A binder for this site on Streptomyces deoxycytidylate deaminase faced a problem of mixed chemistry. The target's helices presented leucine, alanine and aromatic side chains, which favor being covered, while close by lay acidic groups, a lysine and exposed backbone, which give up water readily only in exchange for another polar partner.

The target sequence was: MGPRQVKDLDGRPDWDTYFLGIAVAVAERGDCCRCRVGAVVVGADRRIVSTGYNGSYPGGPSCSAGECPRCLSEVPSGTSYEDCLETHAEANALLYADWASCQKSTIYITRSACKDCLKLIKSAGIHRIVWLERRRVVALRLR

The starting design, a minibinder of 65 residues, was: DRERRIRELIKDLDPESRNYLFQLMRRNPDVSLSEFRKLIKEGKRRYPKPPGEMVAFVFKKIKGR

In silico complex, binder last:
Amino acid sequence: MGPRQVKDLDGRPDWDTYFLGIAVAVAERGDCCRCRVGAVVVGADRRIVSTGYNGSYPGGPSCSAGECPRCLSEVPSGTSYEDCLETHAEANALLYADWASCQKSTIYITRSACKDCLKLIKSAGIHRIVWLERRRVVALRLR
Amino acid sequence: DRERRIRELIKDLDPESRNYLFQLMRRNPDVSLSEFRKLIKEGKRRYPKPPGEMVAFVFKKIKGR
Repeated sequence: MGPRQVKDLDGRPDWDTYFLGIAVAVAERGDCCRCRVGAVVVGADRRIVSTGYNGSYPGGPSCSAGECPRCLSEVPSGTSYEDCLETHAEANALLYADWASCQKSTIYITRSACKDCLKLIKSAGIHRIVWLERRRVVALRLR
Repeated sequence: DRERRIRELIKDLDPESRNYLFQLMRRNPDVSLSEFRKLIKEGKRRYPKPPGEMVAFVFKKIKGR
């Protein structure tokens, strides 16, 4: 579900709404039977640095193929990440990104970042994190 | 073979840390196993707990090259 529309003076979506919409589209490839998450890293020049969705590395276990012990368990969503074989969307985006291009950038995520991913985001030099709570755009400046 | 040796170097870590460091090394094939081992040791020394700080340290050293 995409963000509520917020428009610039010329009638186009504002940048945060625009890039969160892209993150929602990226999330559609998420390889988790419980939730799909998308992330987009955008440079200070408003160009996409990287994208990522939750899932294993190429050739790794697939949650949708029943190869993830956490997803096969009855553990509630958002708990017991210790057994999860999948890489979070924001971590995948940072694995793929050129970190020099991440300096002073913004990361857009379809949900709030986990604690460990937040540490990676800060280490990459990202200055701003934007995410969806339902359809509401939420932002946090990291410097 | 390289992947097996990577898994041996990180086997004592929690599953999430193992996954992140494995993916990092797969995507950075020019980083030697000797350097990777050194970075893990230094990261554990600087950030003995929680493991996410050690992982972020290793990421920054490799991605910031």

Every structure and every effect on binding described here came from computation, not from experiment.

The Ala56Met variant was predicted to bind the target less avidly than the starting design. Ala56, in the binder's fourth helix, had rested against the target's Lys119, and with methionine there the binder could not be placed reliably. The longer side chain may have lacked room.

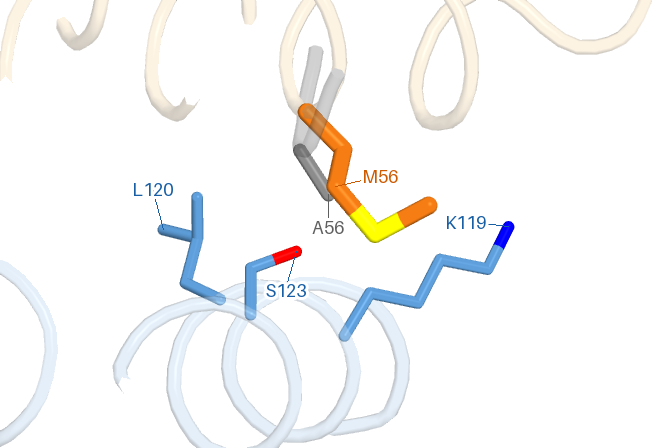
Ala56Met beside target Lys119, Leu120 and Ser123, with the old side chain gray, the new one orange and target residues blue. In every panel, a dashed line is a polar contact in that particular model; some don't hold up in repeat predictions, and the text doesn't count them.

Computed binding after Phe59Val was on par with that of the starting design. In the same helix, valine kept the phenylalanine's contacts with target Trp99 and Leu120 but did not reach Leu95. Elsewhere, binder Phe22 left target Tyr57, while binder Tyr20 settled against target Leu95 and gained hydrogen bonds to its backbone and that of Ala91, perhaps offsetting the losses. The change was not kept.

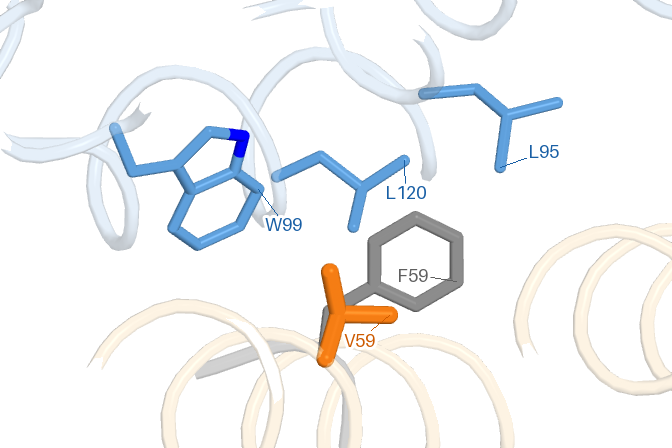
Phe59Val with target Leu95, Trp99 and Leu120.

With Arg26Trp, the modelled hold on the target was essentially unchanged. Arg26, in the binder's second helix, had lain against target Tyr57, and the indole covered the adjacent Pro58 as well. This extra contact with the loop apparently added little, and arginine stayed.

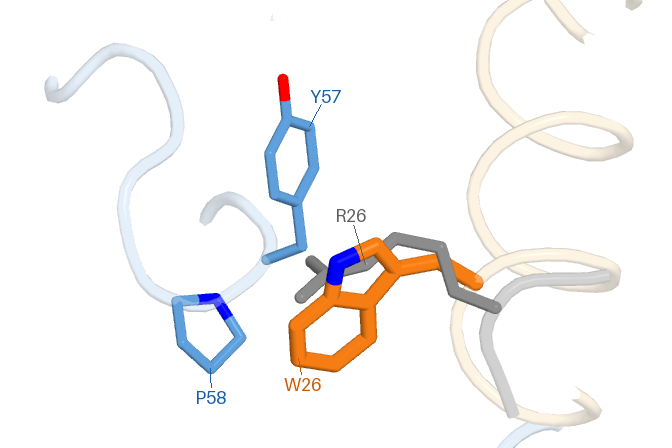
Arg26Trp with target Tyr57 and Pro58.

The model indicated that Leu24Tyr weakened the interface. Leu24 of the second helix had met the target's Leu95, an aliphatic pairing, whereas the mutant had no dependable bound arrangement. A rigid phenol ring probably fitted that space poorly.

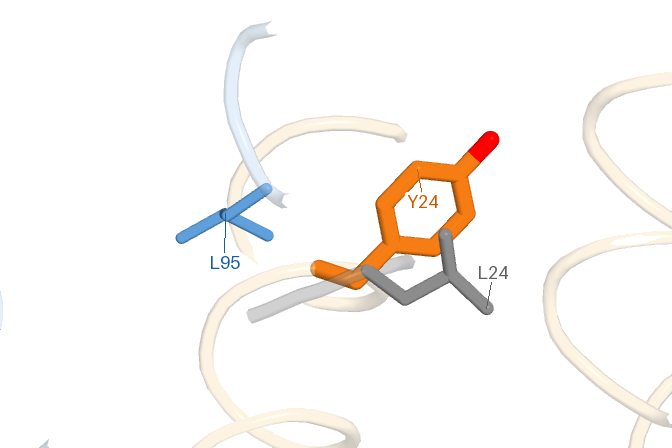
Leu24Tyr beside target Leu95.

The Phe59Leu variant was expected to bind less avidly than the starting design. The ring had touched target Leu95, Trp99 and Leu120, and with leucine the docking became uncertain. Since the still smaller valine had been tolerated, lost bulk alone could not explain the result.

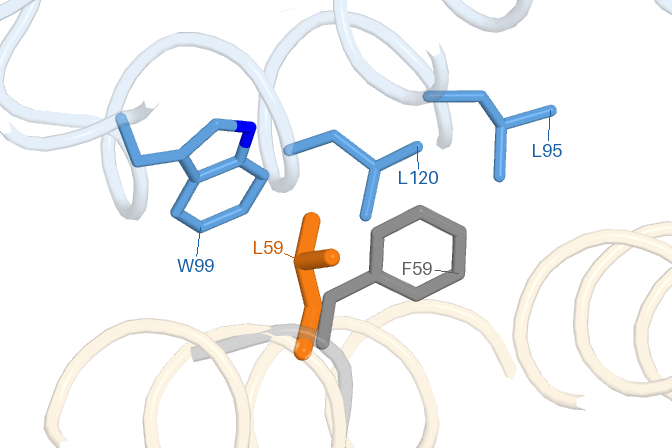
Phe59Leu, laid onto the earlier design's pose, with target Leu95, Trp99 and Leu120.

Predicted binding after Tyr20Glu was worse than that of the starting design. Tyr20, in the second helix, had nestled against target Thr87, Ala91 and Leu120, and no trustworthy complex emerged for the mutant. A carboxylate on this largely nonpolar surface would presumably shed water with little compensation.

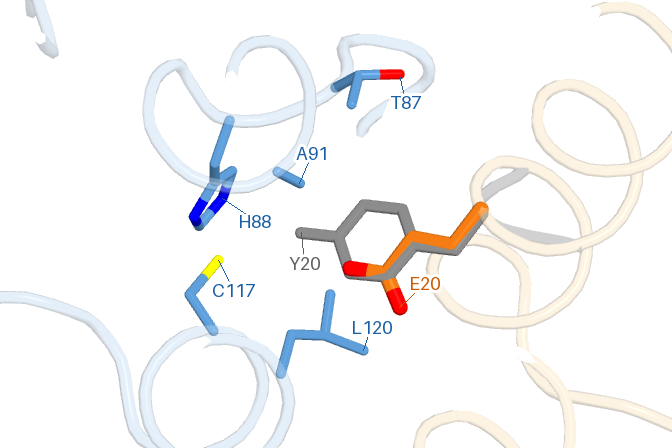
Tyr20Glu, superimposed on the earlier design's pose, with target Thr87, His88, Ala91, Cys117 and Leu120.

With Gln23Trp, the binder's computed hold loosened. Gln23 had reached from the second helix to both Tyr57 and Leu95 of the target. The mutant's position was poorly defined, which suggested that a space suited to a slender, flexible amide could not take an indole.

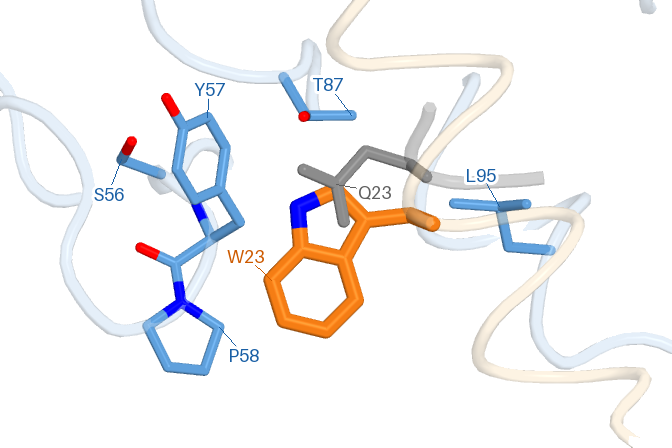
Gln23Trp among target Ser56, Tyr57, Pro58, Thr87 and Leu95.

In the model, Tyr20Phe greatly strengthened the interface, and this mutant became the best design so far. Without its hydroxyl, the ring kept target Ala91 and Leu120 and exchanged Thr87 for Leu95. Binder Asn19 also gained a hydrogen bond to the backbone of target Leu85, while binder Phe59 lost touch with Leu95. Taken with the glutamate result, this implied that the patch preferred a wholly nonpolar group, which could be buried without the cost of dehydrating an oxygen.

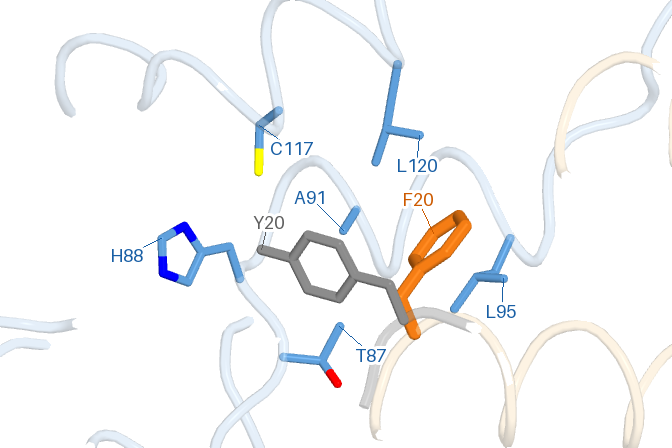
Tyr20Phe with target Thr87, His88, Ala91, Leu95, Cys117 and Leu120.

The Glu16Asp variant, built on Tyr20Phe, was predicted to bind about as well as that design. Glu16 of the second helix had placed its negative charge near the target's Asp116, and the shorter aspartate made no persistent contact. Drawing the charge back without offering anything in its place seemed insufficient, and the change was dropped.

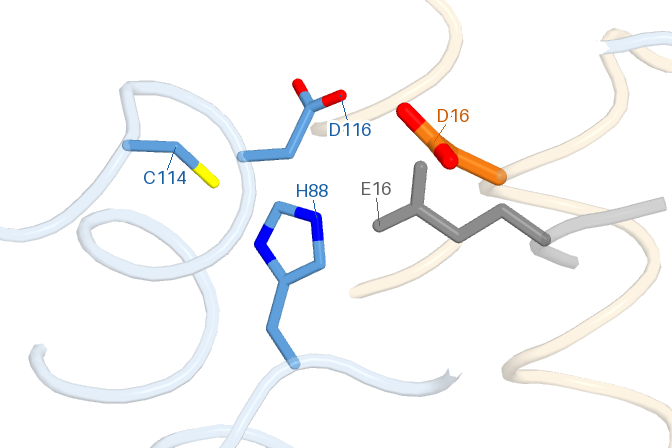
Glu16Asp near target His88, Cys114 and Asp116.

Modelled binding after Phe20Ile was far worse than that of the best design so far. Isoleucine retained target Leu120 but lost Ala91 and Leu95, and binder Asp14 came near the like charge of target Asp116. A hydrogen bond from binder Arg27 to target Tyr96 and renewed contact between binder Phe59 and Leu95 did not make up the difference. Position 20 appeared to need the reach and flat face of a ring as well as hydrophobicity.

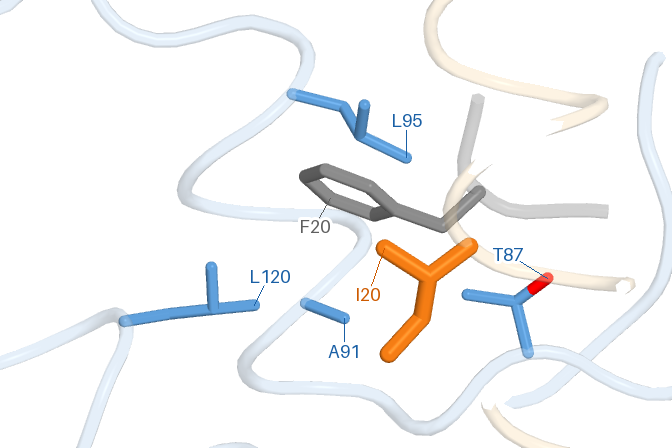
Phe20Ile with target Thr87, Ala91, Leu95 and Leu120.

With Glu16Phe, the predicted hold on the target tightened. Where glutamate had confronted target Asp116 with a like charge, the phenyl ring lay against Asp116, Cys117 and Leu120. Removal of the charge and the added packing could both have contributed. Glu16Phe/Tyr20Phe was carried forward as the best design so far.

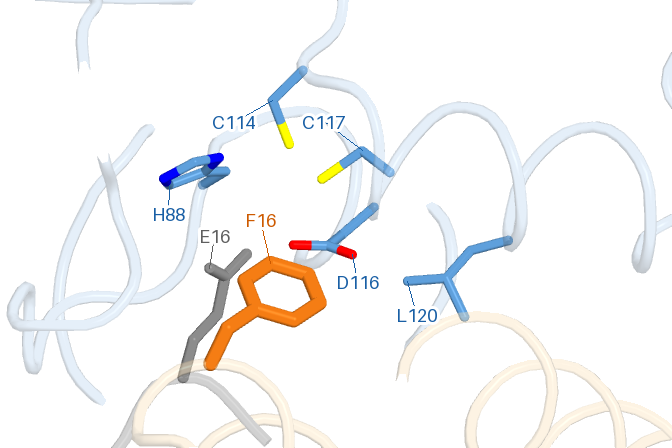
Glu16Phe with target His88, Cys114, Asp116, Cys117 and Leu120.

According to the model, Asn19Leu weakened the interface. Asn19, in the second helix, had formed a hydrogen bond with target Thr87, whereas leucine merely leaned on Glu86 and Thr87. This polar loop was probably better served by an amide than by a hydrocarbon of similar size.

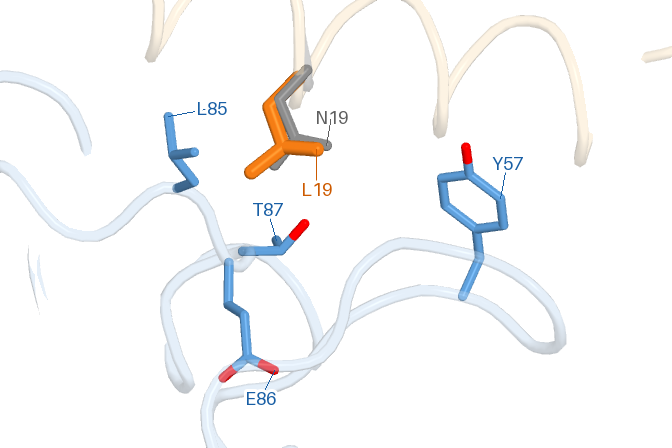
Asn19Leu with target Tyr57, Leu85, Glu86 and Thr87.

The Phe16His variant was expected to bind about as well as the best design so far, and phenylalanine was retained. Histidine gave up the packing against target Asp116, Cys117 and Leu120 for a hydrogen bond to the backbone of target Glu82. A hydrogen bond from the binder's Ala56 backbone to target Ser123, which had arrived with Phe16, also disappeared. As both rings did better than the acids, a largely uncharged ring may have mattered more than any particular contact.

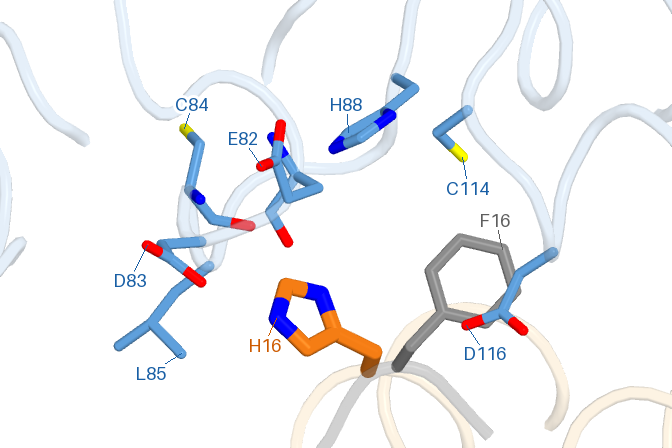
Phe16His with target Glu82 through Leu85, His88, Cys114 and Asp116.

Computed binding after Arg27Lys was on par with that of the best design so far. At this second-helix position, lysine lay along target Leu95 and Tyr96 as arginine had and added a hydrogen bond to Tyr96, while the bond from binder Ala56 to target Ser123 was lost. Either long, basic side chain seemed adequate, and arginine remained.

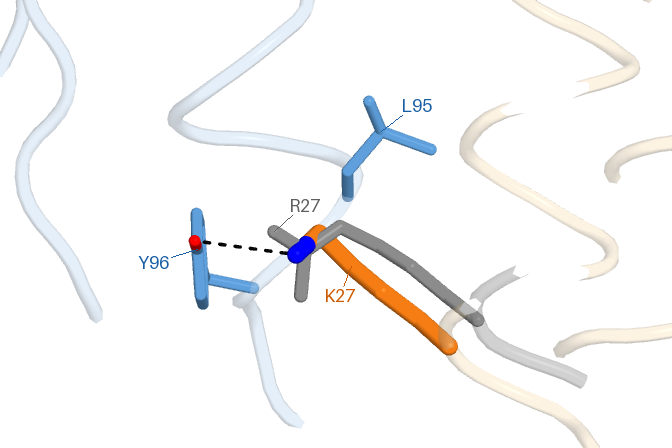
Arg27Lys beside target Leu95 and Tyr96.

With Phe59Val, now made in Glu16Phe/Tyr20Phe, the modelled hold loosened sharply. Phenylalanine had spanned target Trp99, Leu120 and Ala124, but valine reached only Trp99. Binder Arg27 lost target Leu95, and binder Ala56 lost target Lys119 and Ser123. A new salt bridge from binder Glu53 to Lys119 and a contact from binder Val55 to Leu120 did not compensate. The same change had been neutral in the starting design, possibly because Tyr20 could then supply hydrogen bonds that the Phe20 ring could not.

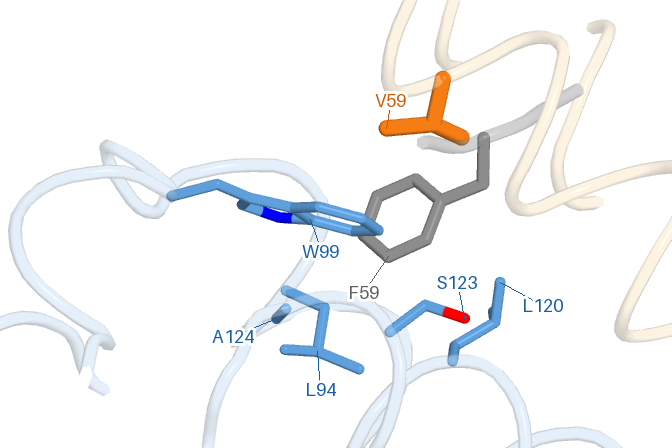
Phe59Val with target Leu94, Trp99, Leu120, Ser123 and Ala124.

The model indicated that Leu24Phe severely weakened the interface. The ring still touched target Leu95, but the surrounding contacts shifted. Binder Asn19 lost its hydrogen bond to target Thr87, and binder Arg27 and Ala56 parted from target Leu95 and Lys119, respectively. Binder Pro51 and the Gly52 backbone instead engaged target Asp116, and binder Glu53 paired with Lys119. Together with the tyrosine result, this suggested that an aromatic ring at position 24 disturbed the seating of the binder.

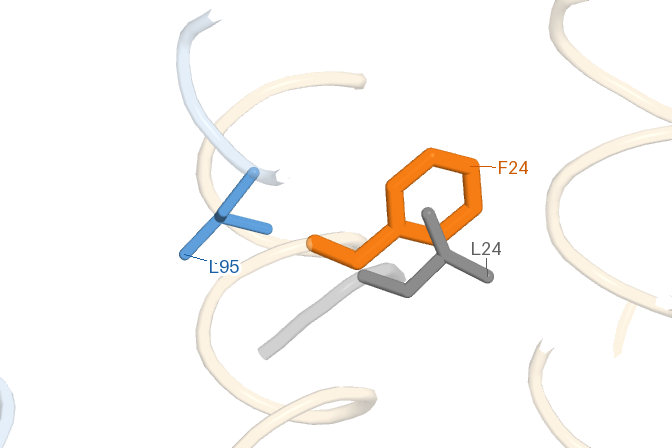
Leu24Phe beside target Leu95.

The Pro50Asp variant was predicted to bind more avidly than the best design so far, and the change was kept. Pro50, in a binder loop, had only grazed target Lys119, whereas aspartate formed a salt bridge with it. Charge complementarity was the likeliest source of the gain, although replacing proline may also have freed the loop.

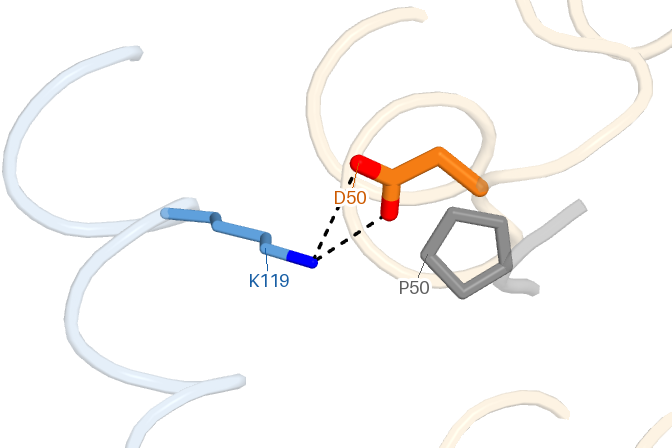
Pro50Asp beside target Lys119.

The best design overall was Glu16Phe/Tyr20Phe/Pro50Asp, which ranked far above the start in predicted binding and had a confidently modelled interface.

Its sequence was: DRERRIRELIKDLDPFSRNFLFQLMRRNPDVSLSEFRKLIKEGKRRYPKDPGEMVAFVFKKIKGR

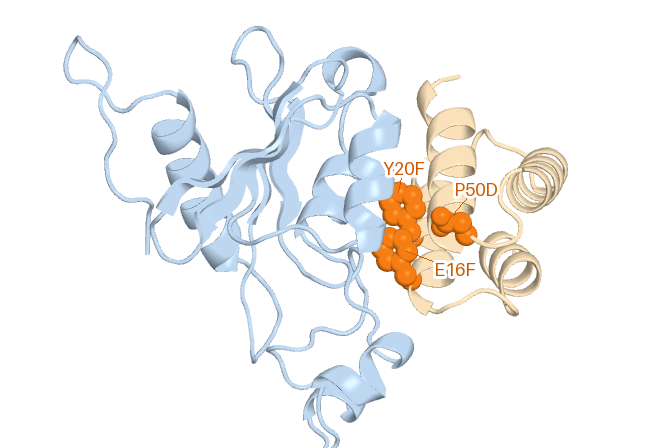
The whole final complex, with the target pale blue, the binder pale orange and the side chains that differ from the start as orange spheres.

The predictions favored a binder that covered the target's nonpolar surface with closely fitted side chains. Binder Phe20 lay on target Ala91, Leu95 and Leu120, binder Phe59 on target Leu94, Trp99 and Leu120, and binder Leu24 on Leu95. Around this core, they favored an uncharged ring at binder position 16, a hydrogen-bonding amide at 19 for target Thr87, and an acid at 50 for target Lys119, with either arginine or lysine at 27. Binder Lys63 bonded to the backbone of target Leu95 and Ala97 in both the starting and final designs, but was never varied.

The predictions disfavored an acid at position 16, a polar or smaller branched side chain at 20, leucine at 19 and, once Phe16 and Phe20 were present, loss of the ring at 59. They also disfavored added bulk at 23, 24 and 56, where the target appeared best suited by glutamine, leucine and alanine.